# Mutants of a nanobody against a bacterial ABM domain-containing protein

Target, a bacterial ABM domain-containing protein: MILATTKVEDVSHFLDVFSTKGADKRAEHGSKGSTVFRDPNEADRVWVLFDWDEAGWAAFVSDPDVPPILKEAGHVGKPQAAQPAGTYRA

Starting nanobody, numbered sequentially along the chain: EVQLVESGGGLVQPGGSLRLSCAASGFTFSSYFMSWVRQAPGKGLEWIGVIIPDGYTAYNPSLKSLVTISRDNSKNTLYLQMNSLRAEDTATYYCAAPDIYRGHGGVDMMDYWGQGTTVTVSS

Structure prediction before any mutation:
């Protein structure tokens, strides 16, 4: 699992690109799915939980075809991935 | 300050092999994803592959049979082994590293780039 956050210019437009061109590129690199959350305090921030292993994520962030898609989606910078701190039952 | 310096490029005959190196400094090399990207004359950037800290790799499917990426964390060096080279593999080859833990600085995911090394495949 990969947890990332980013600011976007317009959440609705971001989701349109995320669910089309973004989804195609993520599937190319082995993503099995994703869930998008809106930040409770920053209206322009989203959080995404990706069903992705680290190698697939590494391939995605290193693919030069990705930055144009992020720009089209209205990203206000690159996504920031969370550092893992642990996995727990319950 | 981060530096990535590629070396090992040159002229090679079709069918030949070549190993490129990327010497890294100014960051904790062993903790970073490291990537190879190439650009043929007049073409866009083409992703070759990536290696993560634990040594697992992912490759561009169209190049997977021709290339191997490895790293030597004790020497802060990234490698690209290329085999069965063809004229279409003529390109400038770059190593690059993303900084995945900073959330600003534009939408370019690759924060650090080398200057490139040129490979020419010709008889």
């Amino acid at each position: 699992m990969i947890l990332a956050t980013t600011k976007v210019e317009d959440v609705s437009h971001f989701l349109d690109v995320f669910s089309t061109k973004g989804a195609d590129k993520r599937a190319e690199h082995g993503s099995k799915g994703s869930t998008v959350f809106r930040d409770p305090n920053e209206a322009d921030r989203v959080w995404v939980l990706f069903d992705w292993d680290e190698a697939g994520w590494a391939a995605f962030v290193s693919d030069p075809d990705v930055p144009p898609i992020l720009k089209e989606a209205g990203h206000v910078g690159k996504p920031q991935a969370a550092q893992p701190a642990g996995t727990y039952r319950a | 300050e981060v530096q990535l310096v590629e070396s090992g490029g040159g002229l090679v005959q079709p069918g030949g092999s070549l190993r490129l190196s990327c010497a890294a400094s100014g960051f904790t090399f062993s903790s970073y994803f490291m990537s190879w990207v190439r650009q043929a004359p007049g073409k866009g950037l083409e992703w070759i592959g990536v290696i993560i800290p634990d040594g697992y790799t992912a490759y561009n499917p169209s190049l997977k049979s021709l290339v191997t990426i490895s790293r030597d964390n004790s020497k802060n060096t990234l490698y690209l082994q290329m085999n069965s080279l063809r004229a279409e593999d003529t390109a400038t080859y770059y190593c690059a590293a993303p900084d995945i833990y900073r959330g600003h600085g534009g939408v370019d995911m690759m924060d650090y780039w080398g200057q490139g090394t040129t490979v020419t495949v010709s008889s």

All structures and binding effects here are model predictions, and experiments might show something different.

## p.Val50Tyr

Binder Val50, in CDR2, rests against Ala58, Ala59 and Ser62 on a target helix. What happens when it becomes tyrosine?

Result: The mutant scores far below the starting design, which remains the current lead. No reliable bound structure emerges, so its contacts are unknown. The ring is probably too large for the space beside the helix.

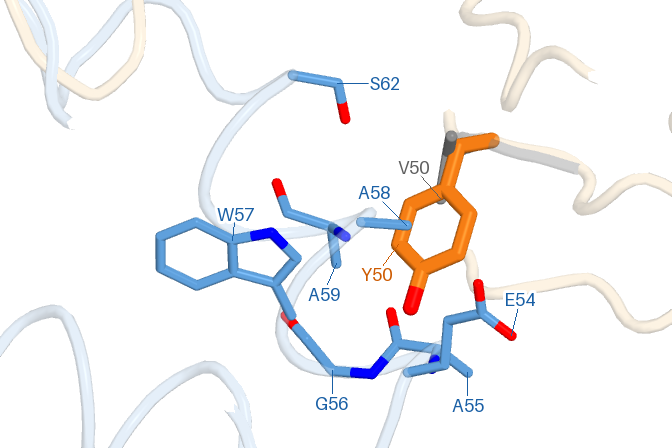
p.Val50Tyr laid onto the earlier design's pose near target Ala58, Ala59 and Ser62, with the old side chain gray, the new one orange and target residues blue. Only one of the repeated predictions is pictured each time, with dashes for its possible hydrogen bonds; a bond that most other predictions lack is treated as absent in the text.

## p.Pro98Ala

Binder Pro98, in CDR3, lies against target Val61. How does alanine compare?

Result: Binding is predicted to strengthen, and this mutant becomes the current lead. Ala98 only grazes target Lys78, but binder Ile100 gains contacts with target Glu54 and Trp57, and binder Tyr101 with target Ala81. Binder Tyr56 and Val107 lose their respective contacts with target Ala55 and Leu70. Removing proline's backbone constraint may let the loop settle more favorably.

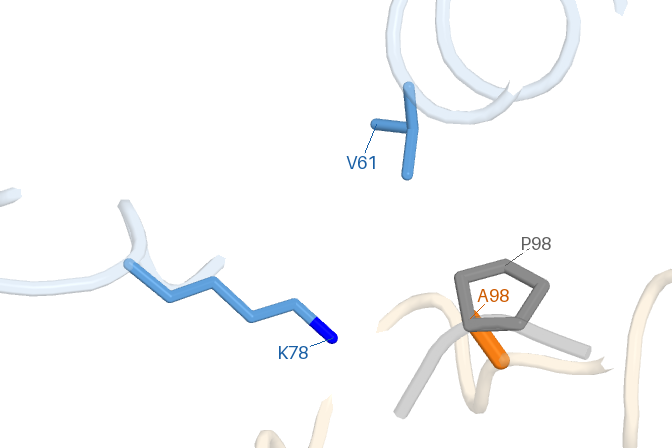
p.Pro98Ala with target Val61 and Lys78.

## p.Val50Trp

The current lead retains Val50, the CDR2 residue facing target Ala58, Ala59 and Ser62. What does tryptophan do here?

Result: It is predicted to weaken binding greatly, and the nanobody cannot be placed on the target with confidence. As with tyrosine, crowding is the likely cause.

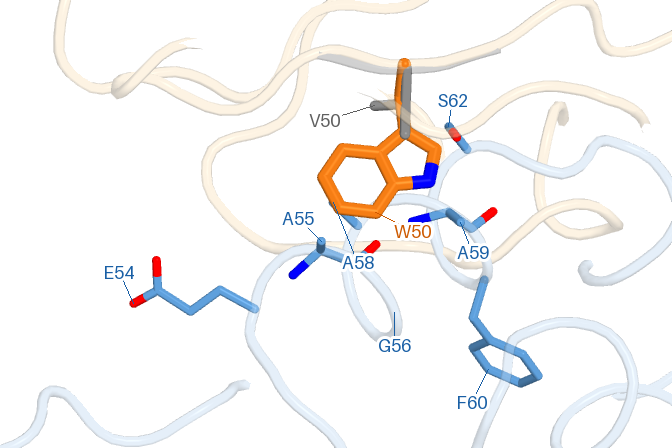
p.Val50Trp laid onto the earlier design's pose, beside target Ala58, Ala59, Phe60 and Ser62.

## p.Val50Tyr with Ala98 in place

Tyrosine again replaces binder Val50 opposite target Ala58, Ala59 and Ser62. How does it fare now that CDR3 carries Ala98?

Result: This mutant scores far below the current lead, again without a dependable bound structure. The change in CDR3 apparently makes no room for a ring at position 50.

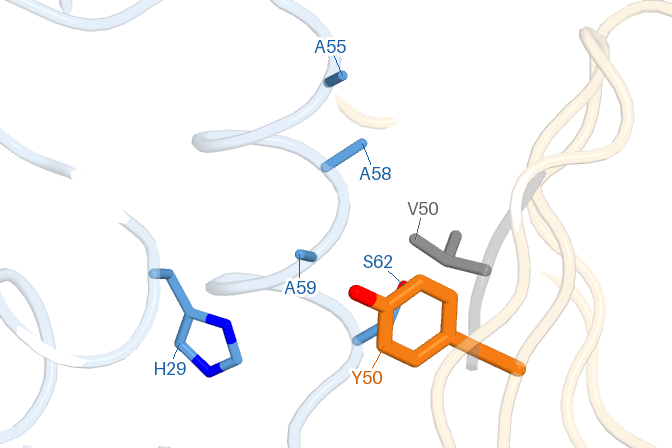
p.Val50Tyr with target His29, Ala55, Ala58, Ala59 and Ser62.

## p.Gly106Asp, p.Val107Ile and p.Met109Trp

In the binder's CDR3, Gly106 brushes target Lys78, and Val107 brushes Pro67 and Lys78. Met109 sits against target Val61, Leu70 and Pro79, with a backbone hydrogen bond to Lys78. What follows from enlarging all three?

Result: The combination scores below the current lead. Ile107 reaches target Leu70, Lys71 and His75, and Trp109 adds Trp57, Val66, Pro67 and Lys78 to its packing partners, while binder Ile52 loses target Ala55. The added bulk may disturb the fit elsewhere, though no single mutation can be blamed.

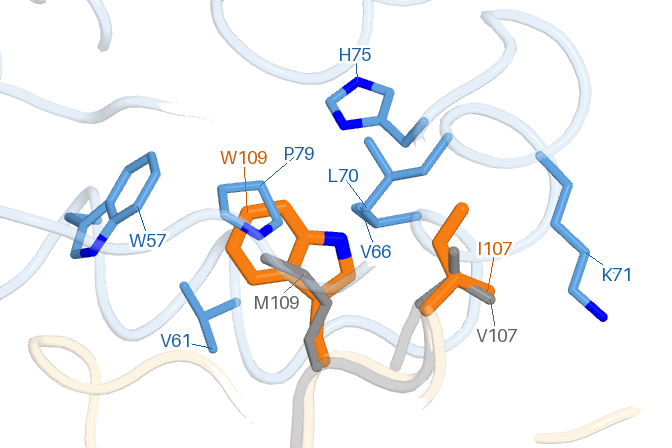
p.Met109Trp and p.Val107Ile with target Trp57, Val61, Leu70, Lys71, His75 and Pro79.

## p.Phe33Ala

Binder Phe33, in CDR1, covers Ala58 and Val61 on the target helix. What is the effect of removing its ring?

Result: The mutant scores above the current lead and replaces it. Ala33 hardly reaches target Ala58, but binder Ile100 now rests on that residue and forms a backbone hydrogen bond with target Trp57. Binder Asp99 gains a backbone hydrogen bond to target Lys78. The ring may have been keeping CDR3 from the helix.

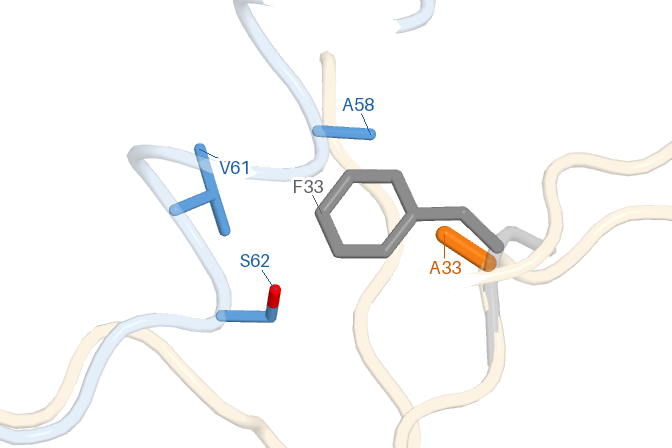
p.Phe33Ala with target Ala58, Val61 and Ser62.

## p.Tyr101Ile

Binder Tyr101, in CDR3, lies along the target loop from Ala81 to Pro84, pairing backbones with Ala81. It also touches and hydrogen-bonds to target Glu54. How does isoleucine perform?

Result: Predicted binding weakens. Ile101 keeps the backbone bond and contacts with Ala81 and Gln83, but loses Glu54, Ala82 and Pro84. A short, branched side chain seems unable to cover this loop as a flat ring does.

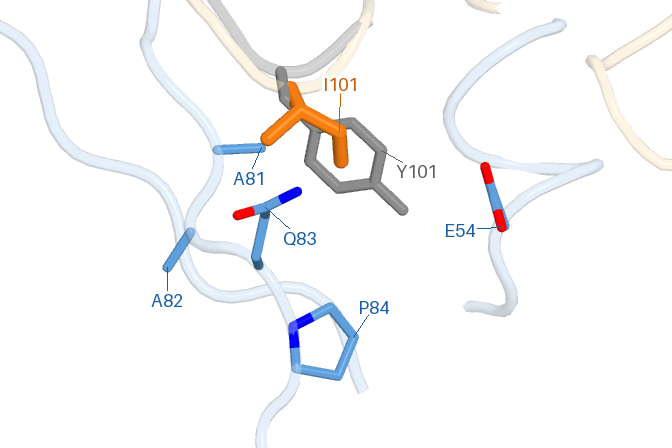
p.Tyr101Ile with target Glu54 and Ala81 through Pro84.

## p.Ile52Arg

Binder Ile52, in CDR2, leans on target Glu54 and Ala55. What does a positively charged arginine do here?

Result: The mutant scores far below the current lead. Arg52 forms a salt bridge with target Glu54 and touches target Ala58, and binder Asp54 no longer sits near the like charge of Glu54. However, binder Tyr101 loses its packing against Glu54. Fitting a long, charged side chain into the interface may cost more than the salt bridge returns.

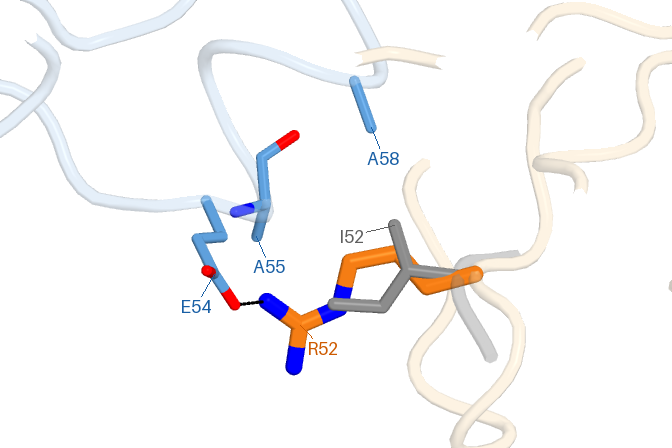
p.Ile52Arg with target Glu54, Ala55 and Ala58.

## p.Tyr56Thr, p.Val107Gln and p.Met110Gln

Binder Tyr56, in CDR2, grazes target Ala55. In CDR3, Val107 skims target Pro67, His75 and Gly77, while Met110 rests on Val61 and Ser62. How do a threonine and two glutamines compare?

Result: Together they are predicted to strengthen binding, and all three join the current lead. Thr56 and Gln107 make only faint contact. Gln110 stays against target Ser62 and hydrogen-bonds to its backbone, while binder Met109 gains packing against target Lys78. The new bond is a plausible contributor, but the mutations are not tested separately.

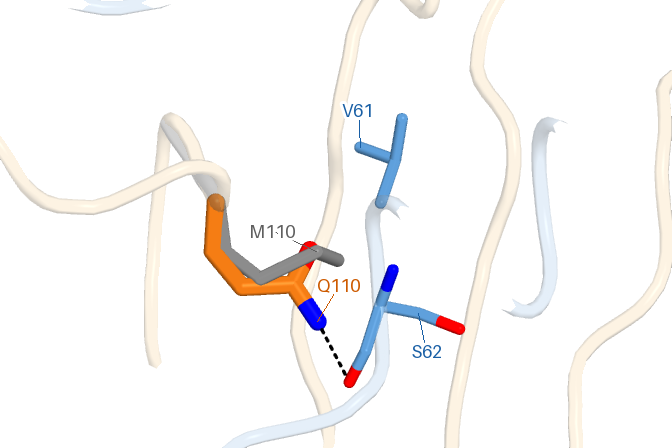
p.Met110Gln with target Val61 and Ser62.

## p.Gln107Ile, p.Asp108Glu and p.Gln110Phe

In the binder's CDR3, Gln107 lightly touches target Pro67 and Lys71, Asp108 brushes Pro67 and Lys78, and Gln110 bonds to the Ser62 backbone. What happens with isoleucine, glutamate and phenylalanine in their places?

Result: This set scores far below the current lead. Ile107 and Glu108 remain peripheral, and Phe110 touches Ser62 without the hydrogen bond. Binder Ser35 gains a bond to Ser62, but framework Trp47 loses its own, and framework Val37 leaves target Pro64. Disruption around Ser62 may explain part of the drop.

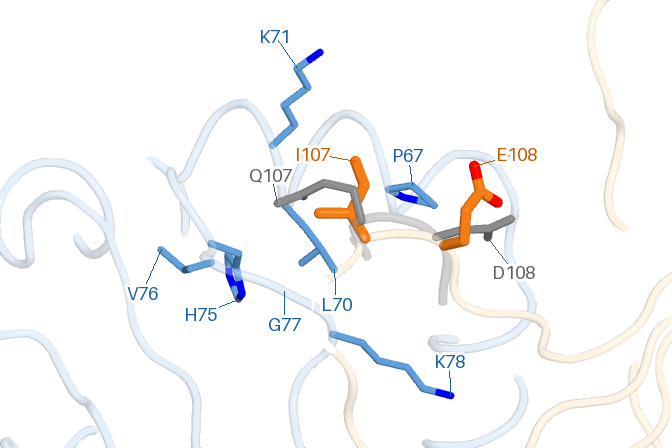
p.Gln107Ile and p.Asp108Glu with target Pro67, Lys71, His75, Gly77 and Lys78.

## p.Tyr101Phe

Binder Tyr101 spans target Ala81 to Pro84 and hydrogen-bonds to target Glu54. What does removing its hydroxyl do?

Result: The mutant scores about level with the current lead, which keeps tyrosine. Phe101 loses Glu54 but retains all four loop contacts and the backbone bond to Ala81. Set beside the isoleucine mutant, this suggests that the ring matters more than the hydroxyl.

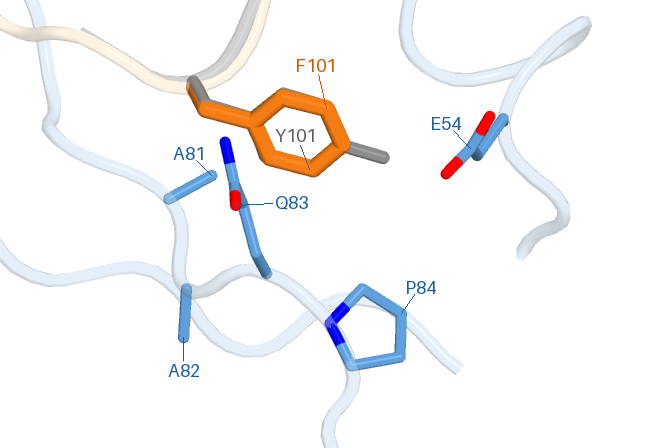
p.Tyr101Phe with target Glu54 and Ala81 through Pro84.

## p.Ala58Phe, p.His104Val and p.Gly106Thr

The binder's own Ala58, in CDR2, just reaches target Ala55 and Ala59. In CDR3, His104 and Gly106 both pair backbones with target Lys78, and His104 also rests against it. How does changing all three affect the design?

Result: Binding is predicted to weaken. Phe58 meets target His29, Gly56 and Ala59, Val104 shifts its backbone pairing to target Pro79, and Thr106 makes only glancing contacts. Binder Asp99, Arg102 and Met109 also lose their backbone bonds to Lys78. Losing this network probably outweighs the added packing.

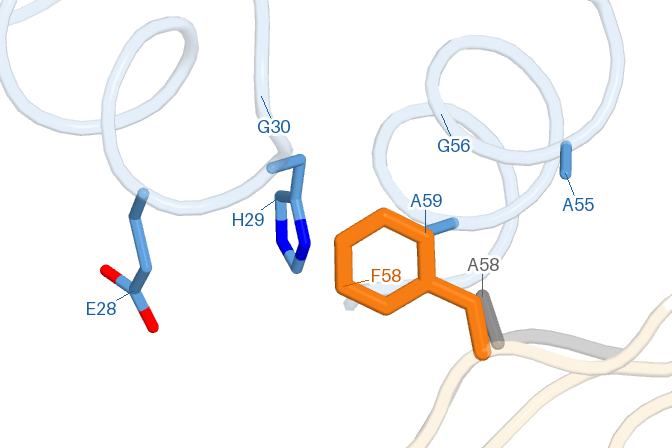
Binder p.Ala58Phe with target His29, Ala55, Gly56 and Ala59.

## p.Val50Ile, p.Tyr101Thr and p.Gly103Asp

Binder Val50 contacts target Ala58, Ala59 and Ser62. In CDR3, Tyr101 engages target Glu54 and Ala81 to Pro84, while Gly103 skims Lys78 to Gln80. What is the combined effect of these mutations?

Result: They are predicted to weaken binding sharply. Ile50 loses Ser62, Thr101 only grazes Gln83, and Asp103 finds no lasting partner. Backbone bonds from binder Asp99 to target Lys78 and from binder Ile100 to target Trp57 disappear too. Losing the ring at 101 likely contributes, although its share is unknown.

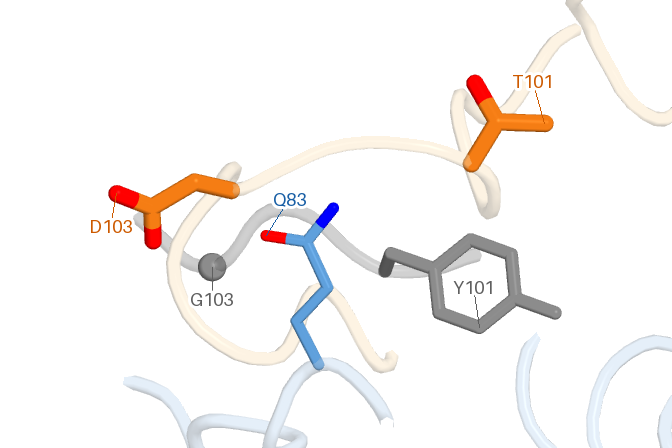
p.Tyr101Thr and p.Gly103Asp near target Gln83, with the old binder laid onto the new pose.

## p.Ser35Arg, p.Gly105Tyr and p.Gly106Asn

Binder Ser35, in CDR1, lightly touches target Ser62. In CDR3, Gly105 brushes target Gly77, and Gly106 pairs backbones with Lys78. What happens when these small residues grow?

Result: The mutant scores far below the current lead. Arg35 bonds to the Ser62 backbone and Tyr105 lies against target Val61, Lys78 and Pro79, but Asn106 has no stable contact. Binder Trp47 loses its bond to Ser62, and binder Val50 and Val37 part from Ser62 and Pro64 respectively. The new contacts appear to displace more useful ones.

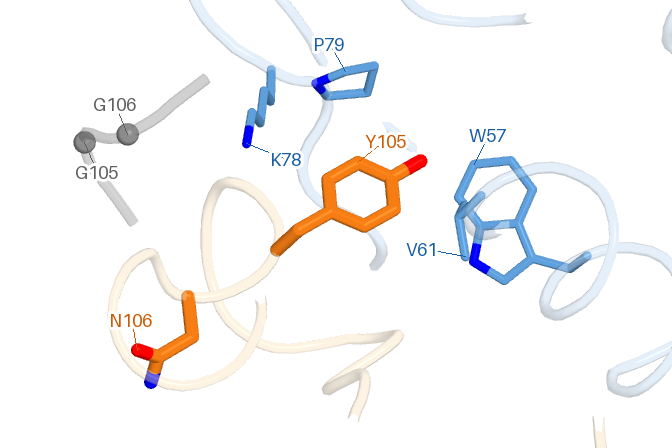
p.Gly105Tyr and p.Gly106Asn near target Trp57, Val61, Lys78 and Pro79, with the old binder laid onto the new pose.

## p.Ile52Leu, p.Asp99Tyr and p.Tyr101His

Binder Ile52 touches target Glu54 and Ala55. In CDR3, Asp99 makes a backbone bond to target Lys78, and Tyr101 bridges Glu54 and the Ala81 loop. How does this trio of mutations fare?

Result: Predicted binding weakens greatly. Leu52 adds target Ala58, but Tyr99 has no consistent contact. His101 bonds to Glu54 and Gln83 while giving up the packing along the loop, and binder Ile100 loses its bond to target Trp57. A poorly seated CDR3 is a likely explanation.

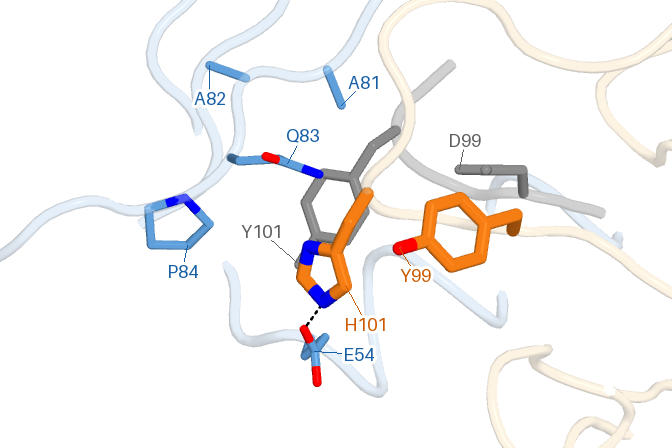
p.Tyr101His and p.Asp99Tyr with target Glu54 and Ala81 through Pro84.

## p.Val50Thr, p.Gly103Tyr and p.Met109Trp

Binder Val50 faces target Ala58, Ala59 and Ser62, and binder Gly103 skims Lys78 to Gln80. Binder Met109 nestles among target Val61, Leu70, Lys78 and Pro79. What do threonine and two aromatic residues bring?

Result: The combination scores far below the current lead. Thr50 loses Ser62, Tyr103 only brushes Gln80, and Trp109 gains target Trp57 but loses Lys78. The bonds from binder Trp47 to Ser62 and binder Asp99 to Lys78 also vanish, suggesting that both anchoring sites are disturbed.

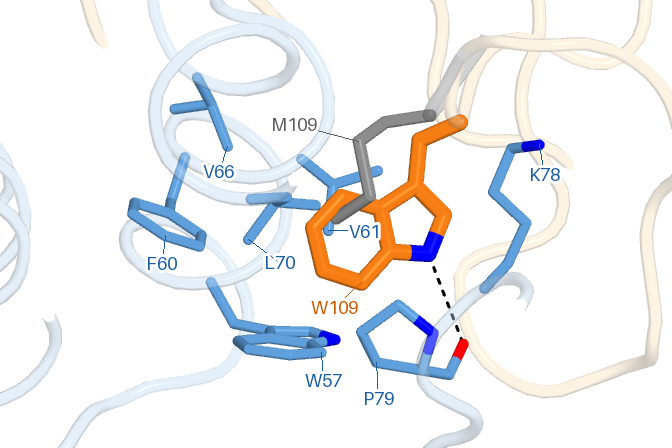
p.Met109Trp with target Trp57, Val61, Leu70, Lys78 and Pro79.

## p.Met109Trp

Binder Met109 contacts target Val61, Leu70, Lys78 and Pro79, with a backbone bond to Lys78. What does tryptophan do on its own?

Result: It is predicted to weaken binding. Trp109 keeps those contacts and adds target Phe60, Val66 and Pro67, but binder Val37 loses target Pro64 and binder Val50 loses target Ser62. The rigid ring may push neighboring parts of the interface apart, whereas flexible methionine adapts.

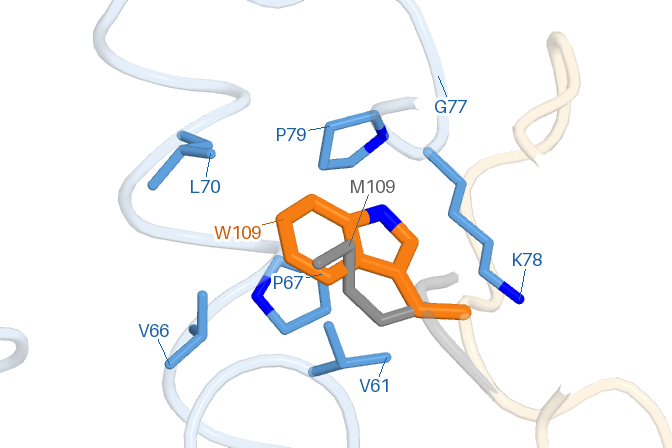
p.Met109Trp with target Val61, Val66, Pro67, Leu70, Lys78 and Pro79.

## p.Gln110Tyr

Binder Gln110, in CDR3, touches target Ser62 and hydrogen-bonds to its backbone. How does tyrosine compare?

Result: The mutant scores far below the current lead, although Tyr110 keeps both interactions. As in the mutant containing Phe110, binder Ser35 gains a bond to Ser62, binder Trp47 loses one, and binder Val37 leaves target Pro64. An aromatic ring here probably unsettles the adjoining framework contacts.

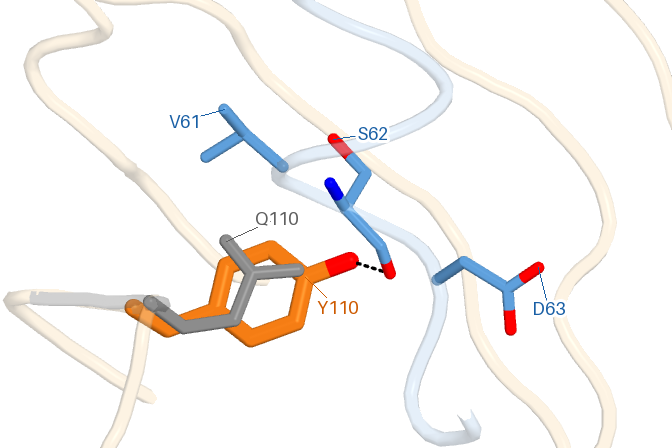
p.Gln110Tyr with target Val61, Ser62 and Asp63.

## The final design and what the predictions favor

The best design carries p.Phe33Ala, p.Tyr56Thr, p.Pro98Ala, p.Val107Gln and p.Met110Gln. It scores far above the starting design, and its interface is predicted with confidence.

Final nanobody: EVQLVESGGGLVQPGGSLRLSCAASGFTFSSYAMSWVRQAPGKGLEWIGVIIPDGTTAYNPSLKSLVTISRDNSKNTLYLQMNSLRAEDTATYYCAAADIYRGHGGQDMQDYWGQGTTVTVSS

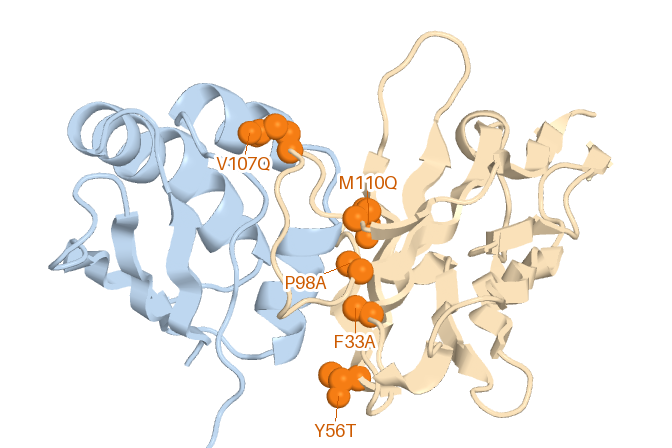
The whole final complex, with the target pale blue, the binder pale orange and side chains that differ from the start as orange spheres.

Against the target helix from Glu54 to Ser62, the predictions favor compact hydrophobic binder residues: Val50, Ile52 and Ile100. Alanines at 33 and 98 seem to help CDR3 settle there. Framework Val37, Leu45 and Trp47 cover target Pro64, while binder Trp47 and Gln110 hydrogen-bond to target Ser62.

Along the target loop from Lys78 to Pro84, they favor tyrosine or phenylalanine at binder position 101 and flexible methionine at 109. Target Lys78 is held by backbone bonds from binder Asp99, Arg102, His104, Gly106 and Met109, and by a salt bridge from Asp111. Every mutant replacing Gly106 scores lower, though each also carries other mutations.

The predictions argue against large aromatic residues at binder positions 50, 109 and 110, and against arginine at 52. They generally favor preserving the contacts around target Ser62, Pro64 and Lys78 over adding new ones with bulkier side chains.